Target, the FAD assembly factor SdhE from Pseudomonadota: MTNNIEIRRRRLKYRTSHTGTKETDILLGSFVEVFIESLDESEIQDFEDLLSIGNDPLVFNWIVSRESAPKEFDTPLLKKIQNHVVERDIL

Starting design, a 71-residue minibinder: SASDEVAKTEKKIRNARRLIANAEDEIRRLPGDSDQRRDLVTLLGTLQEILPEKYAELARRRAARAASGGQ

Computed backbone of the complex, before any changes:
């Protein structure tokens, strides 16, 4: 049986390539491509919470560090995404 | 190196331009009253602020490369 966390990883892969704005999906899809298999359950939960906001411009601003995320979203997972964008010279 | 910094900035500009073009194209296809279109217009505005910042950075990086003899 496929376990719960693997189902959640597959769902995250789908969401970050198909269901958000293309602009946000390109940043998050790039991150997912590298990191999704190494994220633990807490990081998966944080990622799901981030995507559940339903405000892609706000999340985009946090990811590219043009606006500070509030404490409940300023997680180690968000920091990994931000660092990925910087280290890969994405934007 | 100075040449590496120029190349990194050029990449960021290409990516920003691609994101802008994608947003503009999608905005043209969406209903005027959709939440998705409103979000894309906001995102486009952010990208349009980012792009000139990158061109200013590119100009600085190119000047630094020229001062270092193209290194």
């Amino acid at each position: 049986m496929t376990n719960n966390i693997e189902i959640r990883r597959r769902r995250l892969k789908y969401r970050t390539s198909h269901t958000g704005t293309k602009e946000t999906d390109i940043l998050l899809g790039s991150f997912v491509e590298v990191f999704i298999e190494s994220l633990d359950e807490s990081e998966i939960q944080d990622f799901e919470d981030l995507l559940s906001i339903g405000n892609d411009p706000l999340v985009f601003n946090w990811i590219v560090s043009r606006e500070s995320a509030p404490k409940e979203f300023d997680t180690p997972l968000l920091k990994k995404i931000q660092n990925h964008v910087v280290e890969r010279d994405i934007l | 190196s100075a040449s590496d910094e120029v190349a990194k900035t050029e990449k960021k500009i290409r990516n920003a331009r691609r994101l802008i073009a994608n947003a503009e194209d999608e905005i043209r296809r969406l209903p005027g009253d959709s939440d998705q279109r409103r979000d894309l217009v906001t995102l486009l505005g952010t990208l349009q602020e980012i792009l000139p910042e990158k061109y200013a950075e590119l100009a600085r990086r190119r000047a630094a490369r020229a001062a270092s003899g193209g290194q």

The site combines helical residues of the target, including E23, I26, P57 and F60, with the loop residues T21 and R66 and the tail from V86 to L91. The binder's first helix lays its lysines along that tail and reaches across to target E23 and I26. Its second helix covers target P57 and F60 and offers glutamates to R66.

Every structure and outcome here comes from prediction, and no binding has been measured. Each design mutates the binder and is compared with the reference, the best design so far, which is initially the starting sequence.

Design 1. What happens with L19Y in the first helix and L47E in the second?

Result: The pair is predicted to be very harmful, leaving no reliable pose. In the reference, L19 rests against target E23, I26 and L91, and L47 against target F60. A larger ring may crowd the first spot and a carboxylate may suit the second poorly, but their effects cannot be separated.

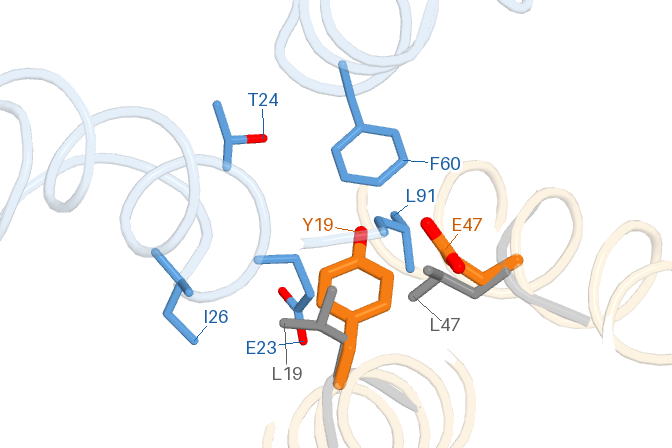
L19Y and L47E laid onto the reference pose near target E23, I26, F60 and L91, with old side chains gray, new ones orange and target residues blue. Dashes in these pictures mark polar contacts in a single prediction; the text follows the consensus of the predictions, so the two can differ.

Design 2. How does A16L, in the first helix, fare?

Result: This mutation is predicted to be harmful. A16 only grazes target L91, and with leucine the model cannot place the binder confidently. There may be too little room for a larger side chain.

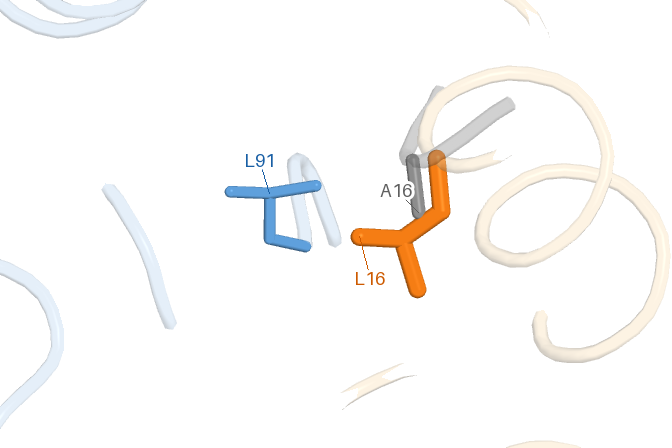
A16L beside target L91.

Design 3. What do N15W, E26Y and E53L do together?

Result: The prediction is a very harmful change, with an uncertain pose. N15 hydrogen-bonds to the backbone of target I90 and E53 forms a salt bridge with target R66, and both give way to nonpolar side chains. E26Y removes a negative charge close to target E23, but any benefit is hidden.

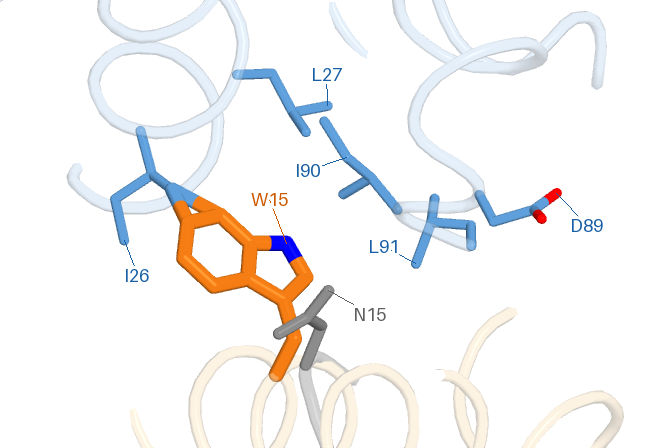
N15W near target I26, D89, I90 and L91.

Design 4. What is the effect of K11H, E26D and K54I?

Result: Together they are predicted to be very harmful, and no dependable pose emerges. K11 hydrogen-bonds to the backbone of target R88 and lies against D89, a reach that histidine may lack. E26D keeps the negative charge near target E23, while K54 has only a faint contact with target L91.

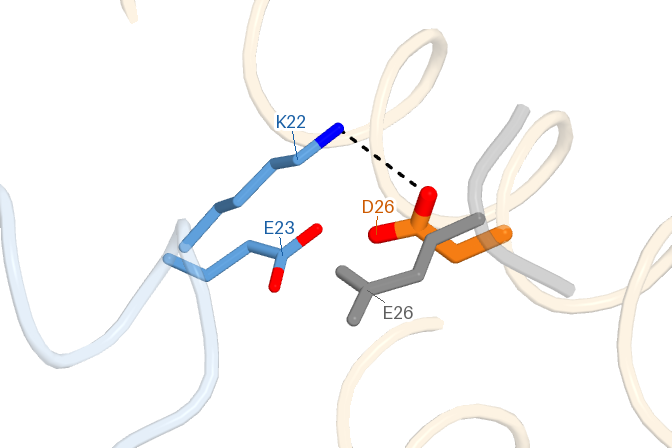
E26D near target K22 and E23.

Design 5. How do K11E, D39E and I50T compare with the reference?

Result: They are predicted to be harmful, and the binder's placement becomes uncertain. K11E puts a negative charge by target D89, where repulsion is plausible. D39E lengthens a side chain resting on target P57, and I50T shrinks one that touches target R66 and L91.

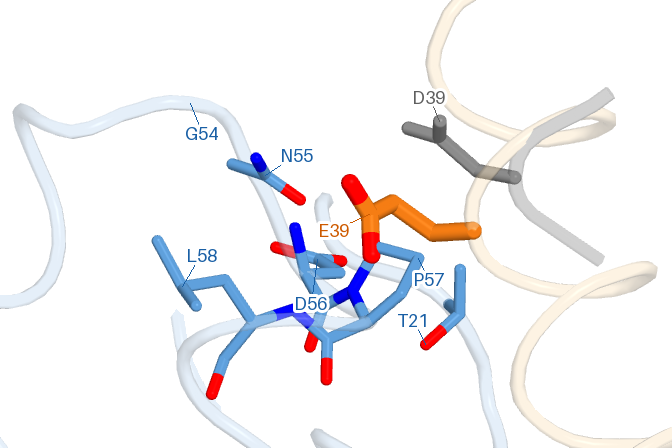
D39E laid onto the reference pose near target D56 and P57.

Design 6. What comes of N15V, T42L and L47I?

Result: A very harmful effect is predicted, without a trustworthy pose. Valine cannot supply the side-chain hydrogen bonding of N15 at target I90. The other mutations reshape the surfaces meeting target P57 and F60, so any of the three could be responsible.

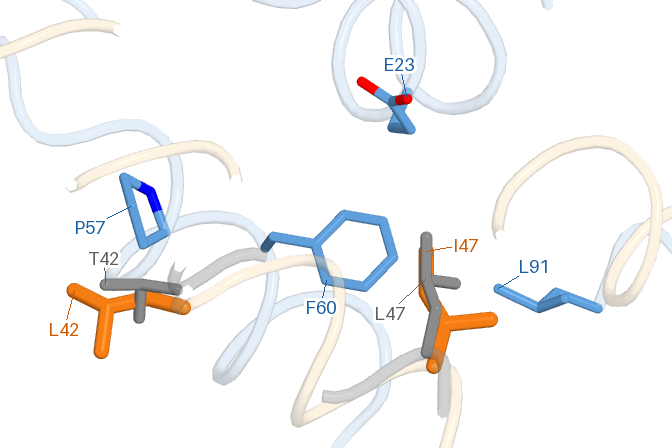
L47I and T42L near target P57, F60 and L91.

Design 7. What does E53M do alone, in the second helix?

Result: It is predicted to be very harmful. The reference pairs E53 with target R66, whereas the methionine design has no convincing pose. Methionine is similarly long but uncharged, which suggests that the salt bridge matters.

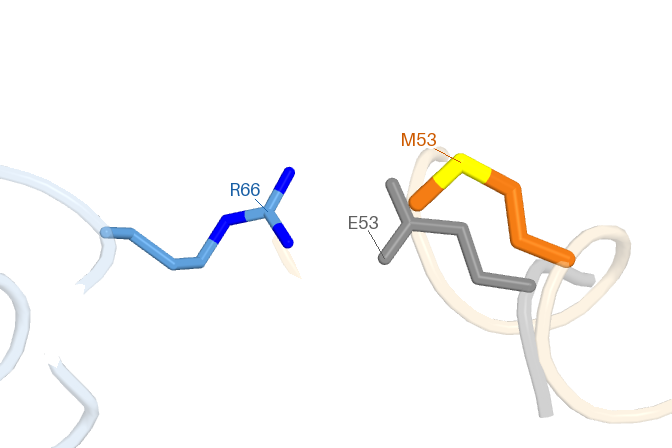
E53M laid onto the reference pose beside target R66.

Design 8. And K12N alone, in the first helix?

Result: This substitution is predicted to be very harmful, with the pose left unresolved. K12 stretches along target D89 and L91. Asparagine probably lacks both the length to cover them and the positive charge to complement D89.

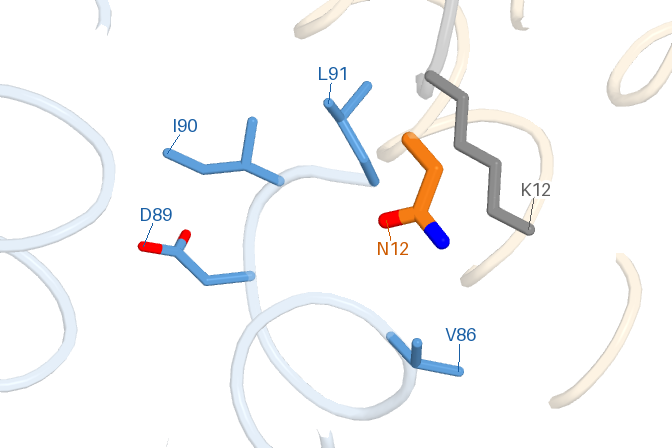
K12N near target V86, D89 and L91.

Design 9. What follows from D39E, L40R and E53T in the second helix?

Result: The set is predicted to be very harmful, and the model settles on no clear pose. E53T removes the charge paired with target R66, which may be enough, given design 7. L40R also brings a long, charged side chain to target T21, and D39E alters the residue at target P57.

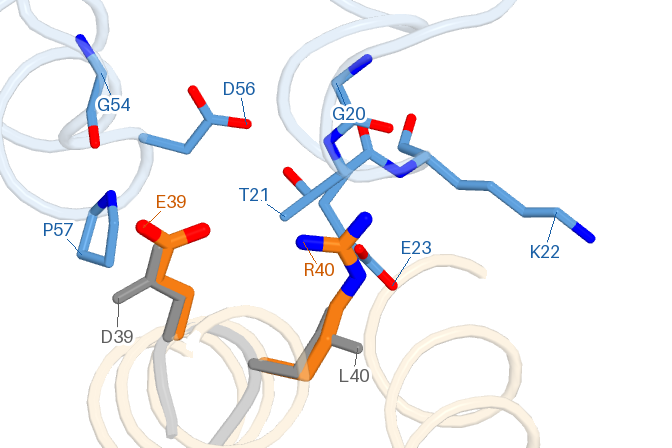
D39E and L40R laid onto the reference pose near target T21, E23, D56 and P57.

Design 10. How does the first helix take K12H and N22Y?

Result: The predicted effect is very harmful, with no reliable placement. Histidine is shorter than lysine and mostly neutral, so it may serve target D89 and L91 poorly. N22 only brushes target E23 and I26, and the part played by tyrosine there is unknown.

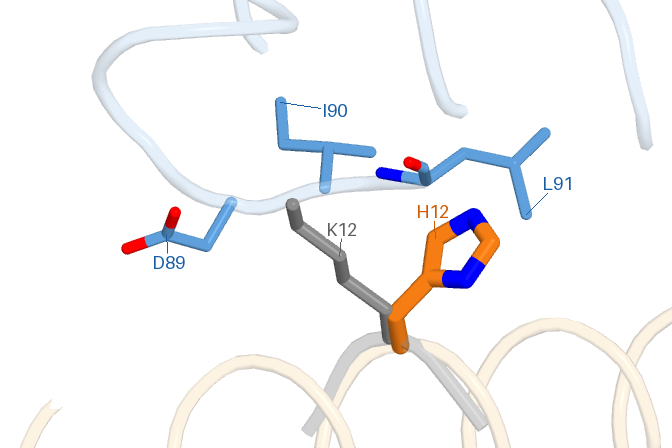
K12H laid onto the reference pose near target D89, I90 and L91.

Design 11. What about K11R, A23P and E49H?

Result: These are predicted to be very harmful, and the pose is uncertain. The backbone of A23 hydrogen-bonds to target E23, and proline both lacks an amide hydrogen and tends to distort helices. E49H gives up a negative partner for target R66. K11R keeps the charge near target D89 but cannot be judged in this company.

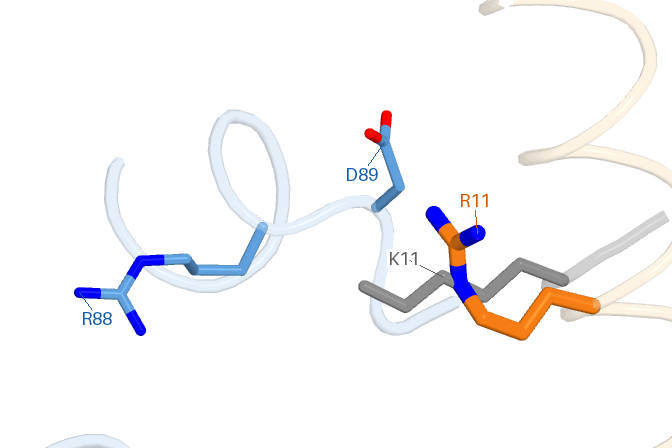
K11R laid onto the reference pose near target R88 and D89.

Design 12. What happens with K8V and D39L?

Result: The two are predicted to be very harmful, yielding no dependable pose. K8 lies against target D89, and valine offers neither its reach nor its charge. D39L could in principle pack against target P57, but its own effect is not isolated.

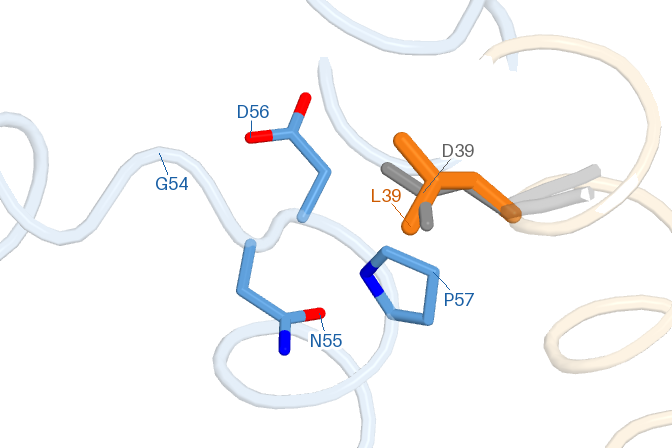
D39L near target D56 and P57.

Design 13. What do D4E, K12R and L43I bring?

Result: The combination is predicted to be helpful and becomes the reference. R12 keeps the packing on target D89 and L91, and adds a salt bridge to D89 and a hydrogen bond to the V86 backbone. Arginine's long reach and broad charged tip plausibly suit this acidic tail. I43 retains leucine's contacts with target E23 and F60 and also meets T21 and P57. Position 4 has no lasting target contact before or after.

Elsewhere, N15 gains a hydrogen bond to the target D89 backbone, T46 gains one to target N61, and I50 trades target L91 for V64. No single mutation can take the credit.

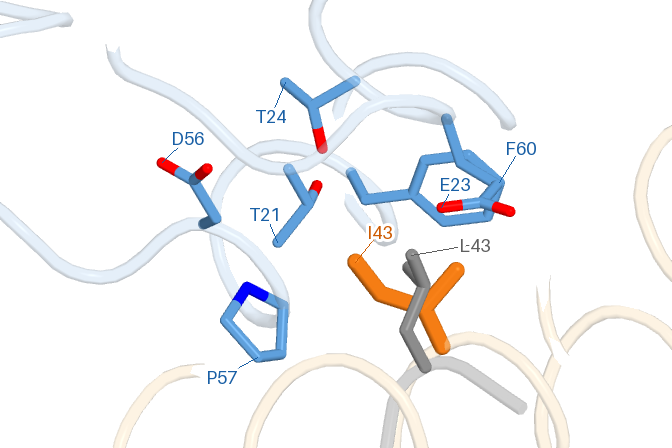
L43I near target T21, E23, P57 and F60.

Design 14. What is the effect of K8R and R18M in the first helix?

Result: A helpful change is predicted, and both mutations carry forward. R8 lies against target D89 as lysine does, and neither residue at position 18 touches the target consistently. The contacts do not explain the gain.

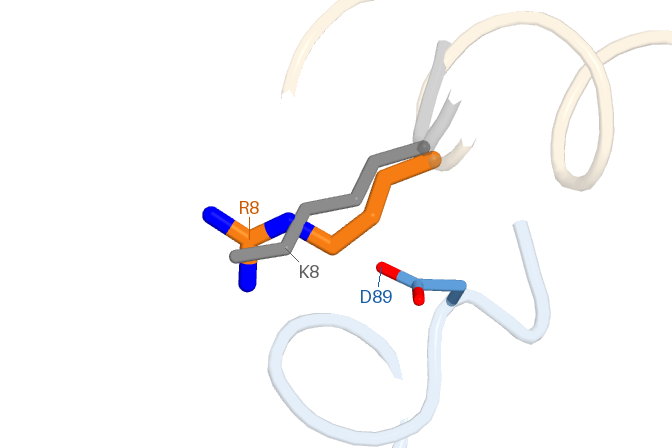
K8R beside target D89.

Design 15. How does L40T, in the second helix, fare?

Result: It is predicted to be helpful and joins the reference. Leucine packs against target T21, while threonine only skims T21 and E23. Farther away, R8 gains a hydrogen bond to the target V86 backbone and I50 leaves target V64. A small polar residue may fit this polar edge better and let the binder settle differently.

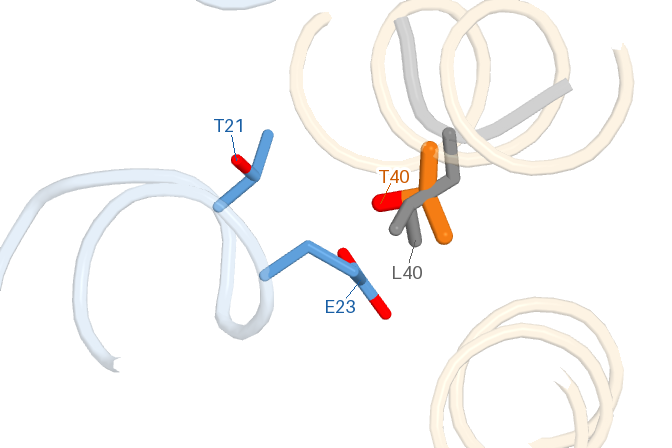
L40T near target T21 and E23.

Design 16. What do N15L, N22S and Q36M do together?

Result: They are predicted to be harmful. L15 still touches target I90 but loses asparagine's hydrogen bonds to the D89 and I90 backbone. R8 also loses its hydrogen bond to target V86 and its salt bridge with D89, and K11 its hydrogen bond to target R88.

S22 exchanges packing on target K22 for a hydrogen bond to E23, and M36 turns a faint contact with target T21 into a firmer one. These gains apparently cannot offset the looser hold on the tail.

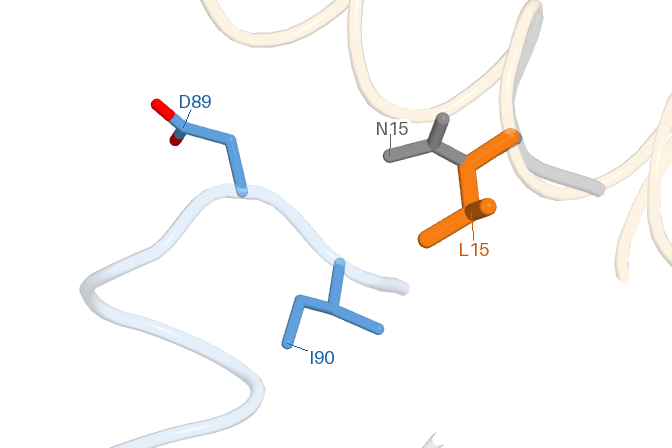
N15L near target D89 and I90.

Design 17. What comes of K11H, T46Y and I50L?

Result: The prediction is a harmful change. H11 stays against target D89 but loses the hydrogen bond to the R88 backbone. Y46 extends threonine's contact with target F60 to P57, N61 and R66, L50 keeps the contact with R66, and K54 now meets target L91.

However, R8 and R12 lose their hydrogen bonds to target V86, and E53 loses its salt bridge with target R66. The added packing seems not to repay these polar losses.

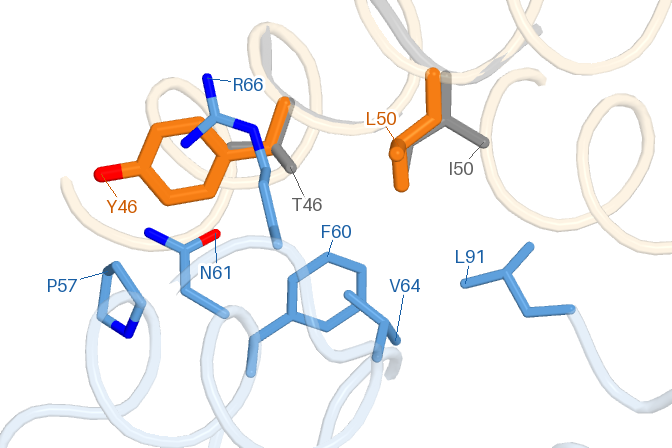
T46Y and I50L near target P57, F60, N61 and R66.

The best design overall is design 15, which carries D4E, K8R, K12R, R18M, L40T and L43I. It is predicted to be far better than the start, and its interface is modelled with confidence.

Final sequence: SASEEVARTEKRIRNARMLIANAEDEIRRLPGDSDQRRDTVTILGTLQEILPEKYAELARRRAARAASGGQ

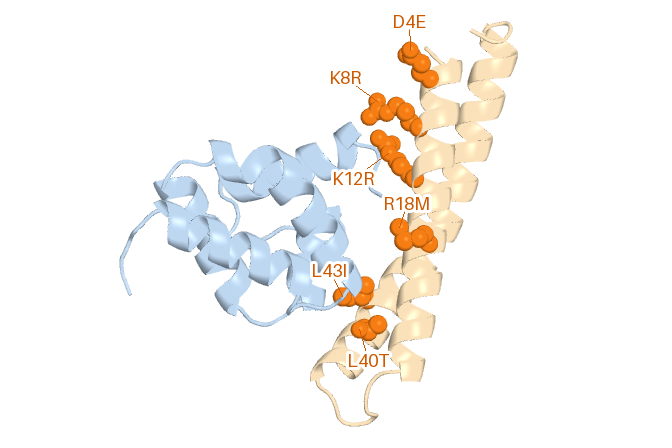
The whole final complex, with the target pale blue, the binder pale orange and side chains that differ from the start as orange spheres.

Along the target's tail, from V86 to L91, the predictions favor long, positive side chains, namely the binder's R8, K11 and R12, with N15 hydrogen-bonding to the target backbone. At target R66 they favor the binder's glutamates E49 and E53, with I50 packed alongside. In between, they favor medium-sized nonpolar residues: L19 against target E23 and I26, and I43 and L47 against target F60. The binder's D39, T42 and T46 complete the cover over target P57 and F60, and threonine is preferred to leucine at position 40.

The clearest things to avoid, each seen in a single mutation, are leucine at binder position 16, a short neutral residue at 12 and loss of the negative charge at 53. Designs that replace N15 or K11 also fare worse, though always alongside other mutations. Overall, the predictions favor preserving the polar contacts with the target's tail and R66 over adding bulk.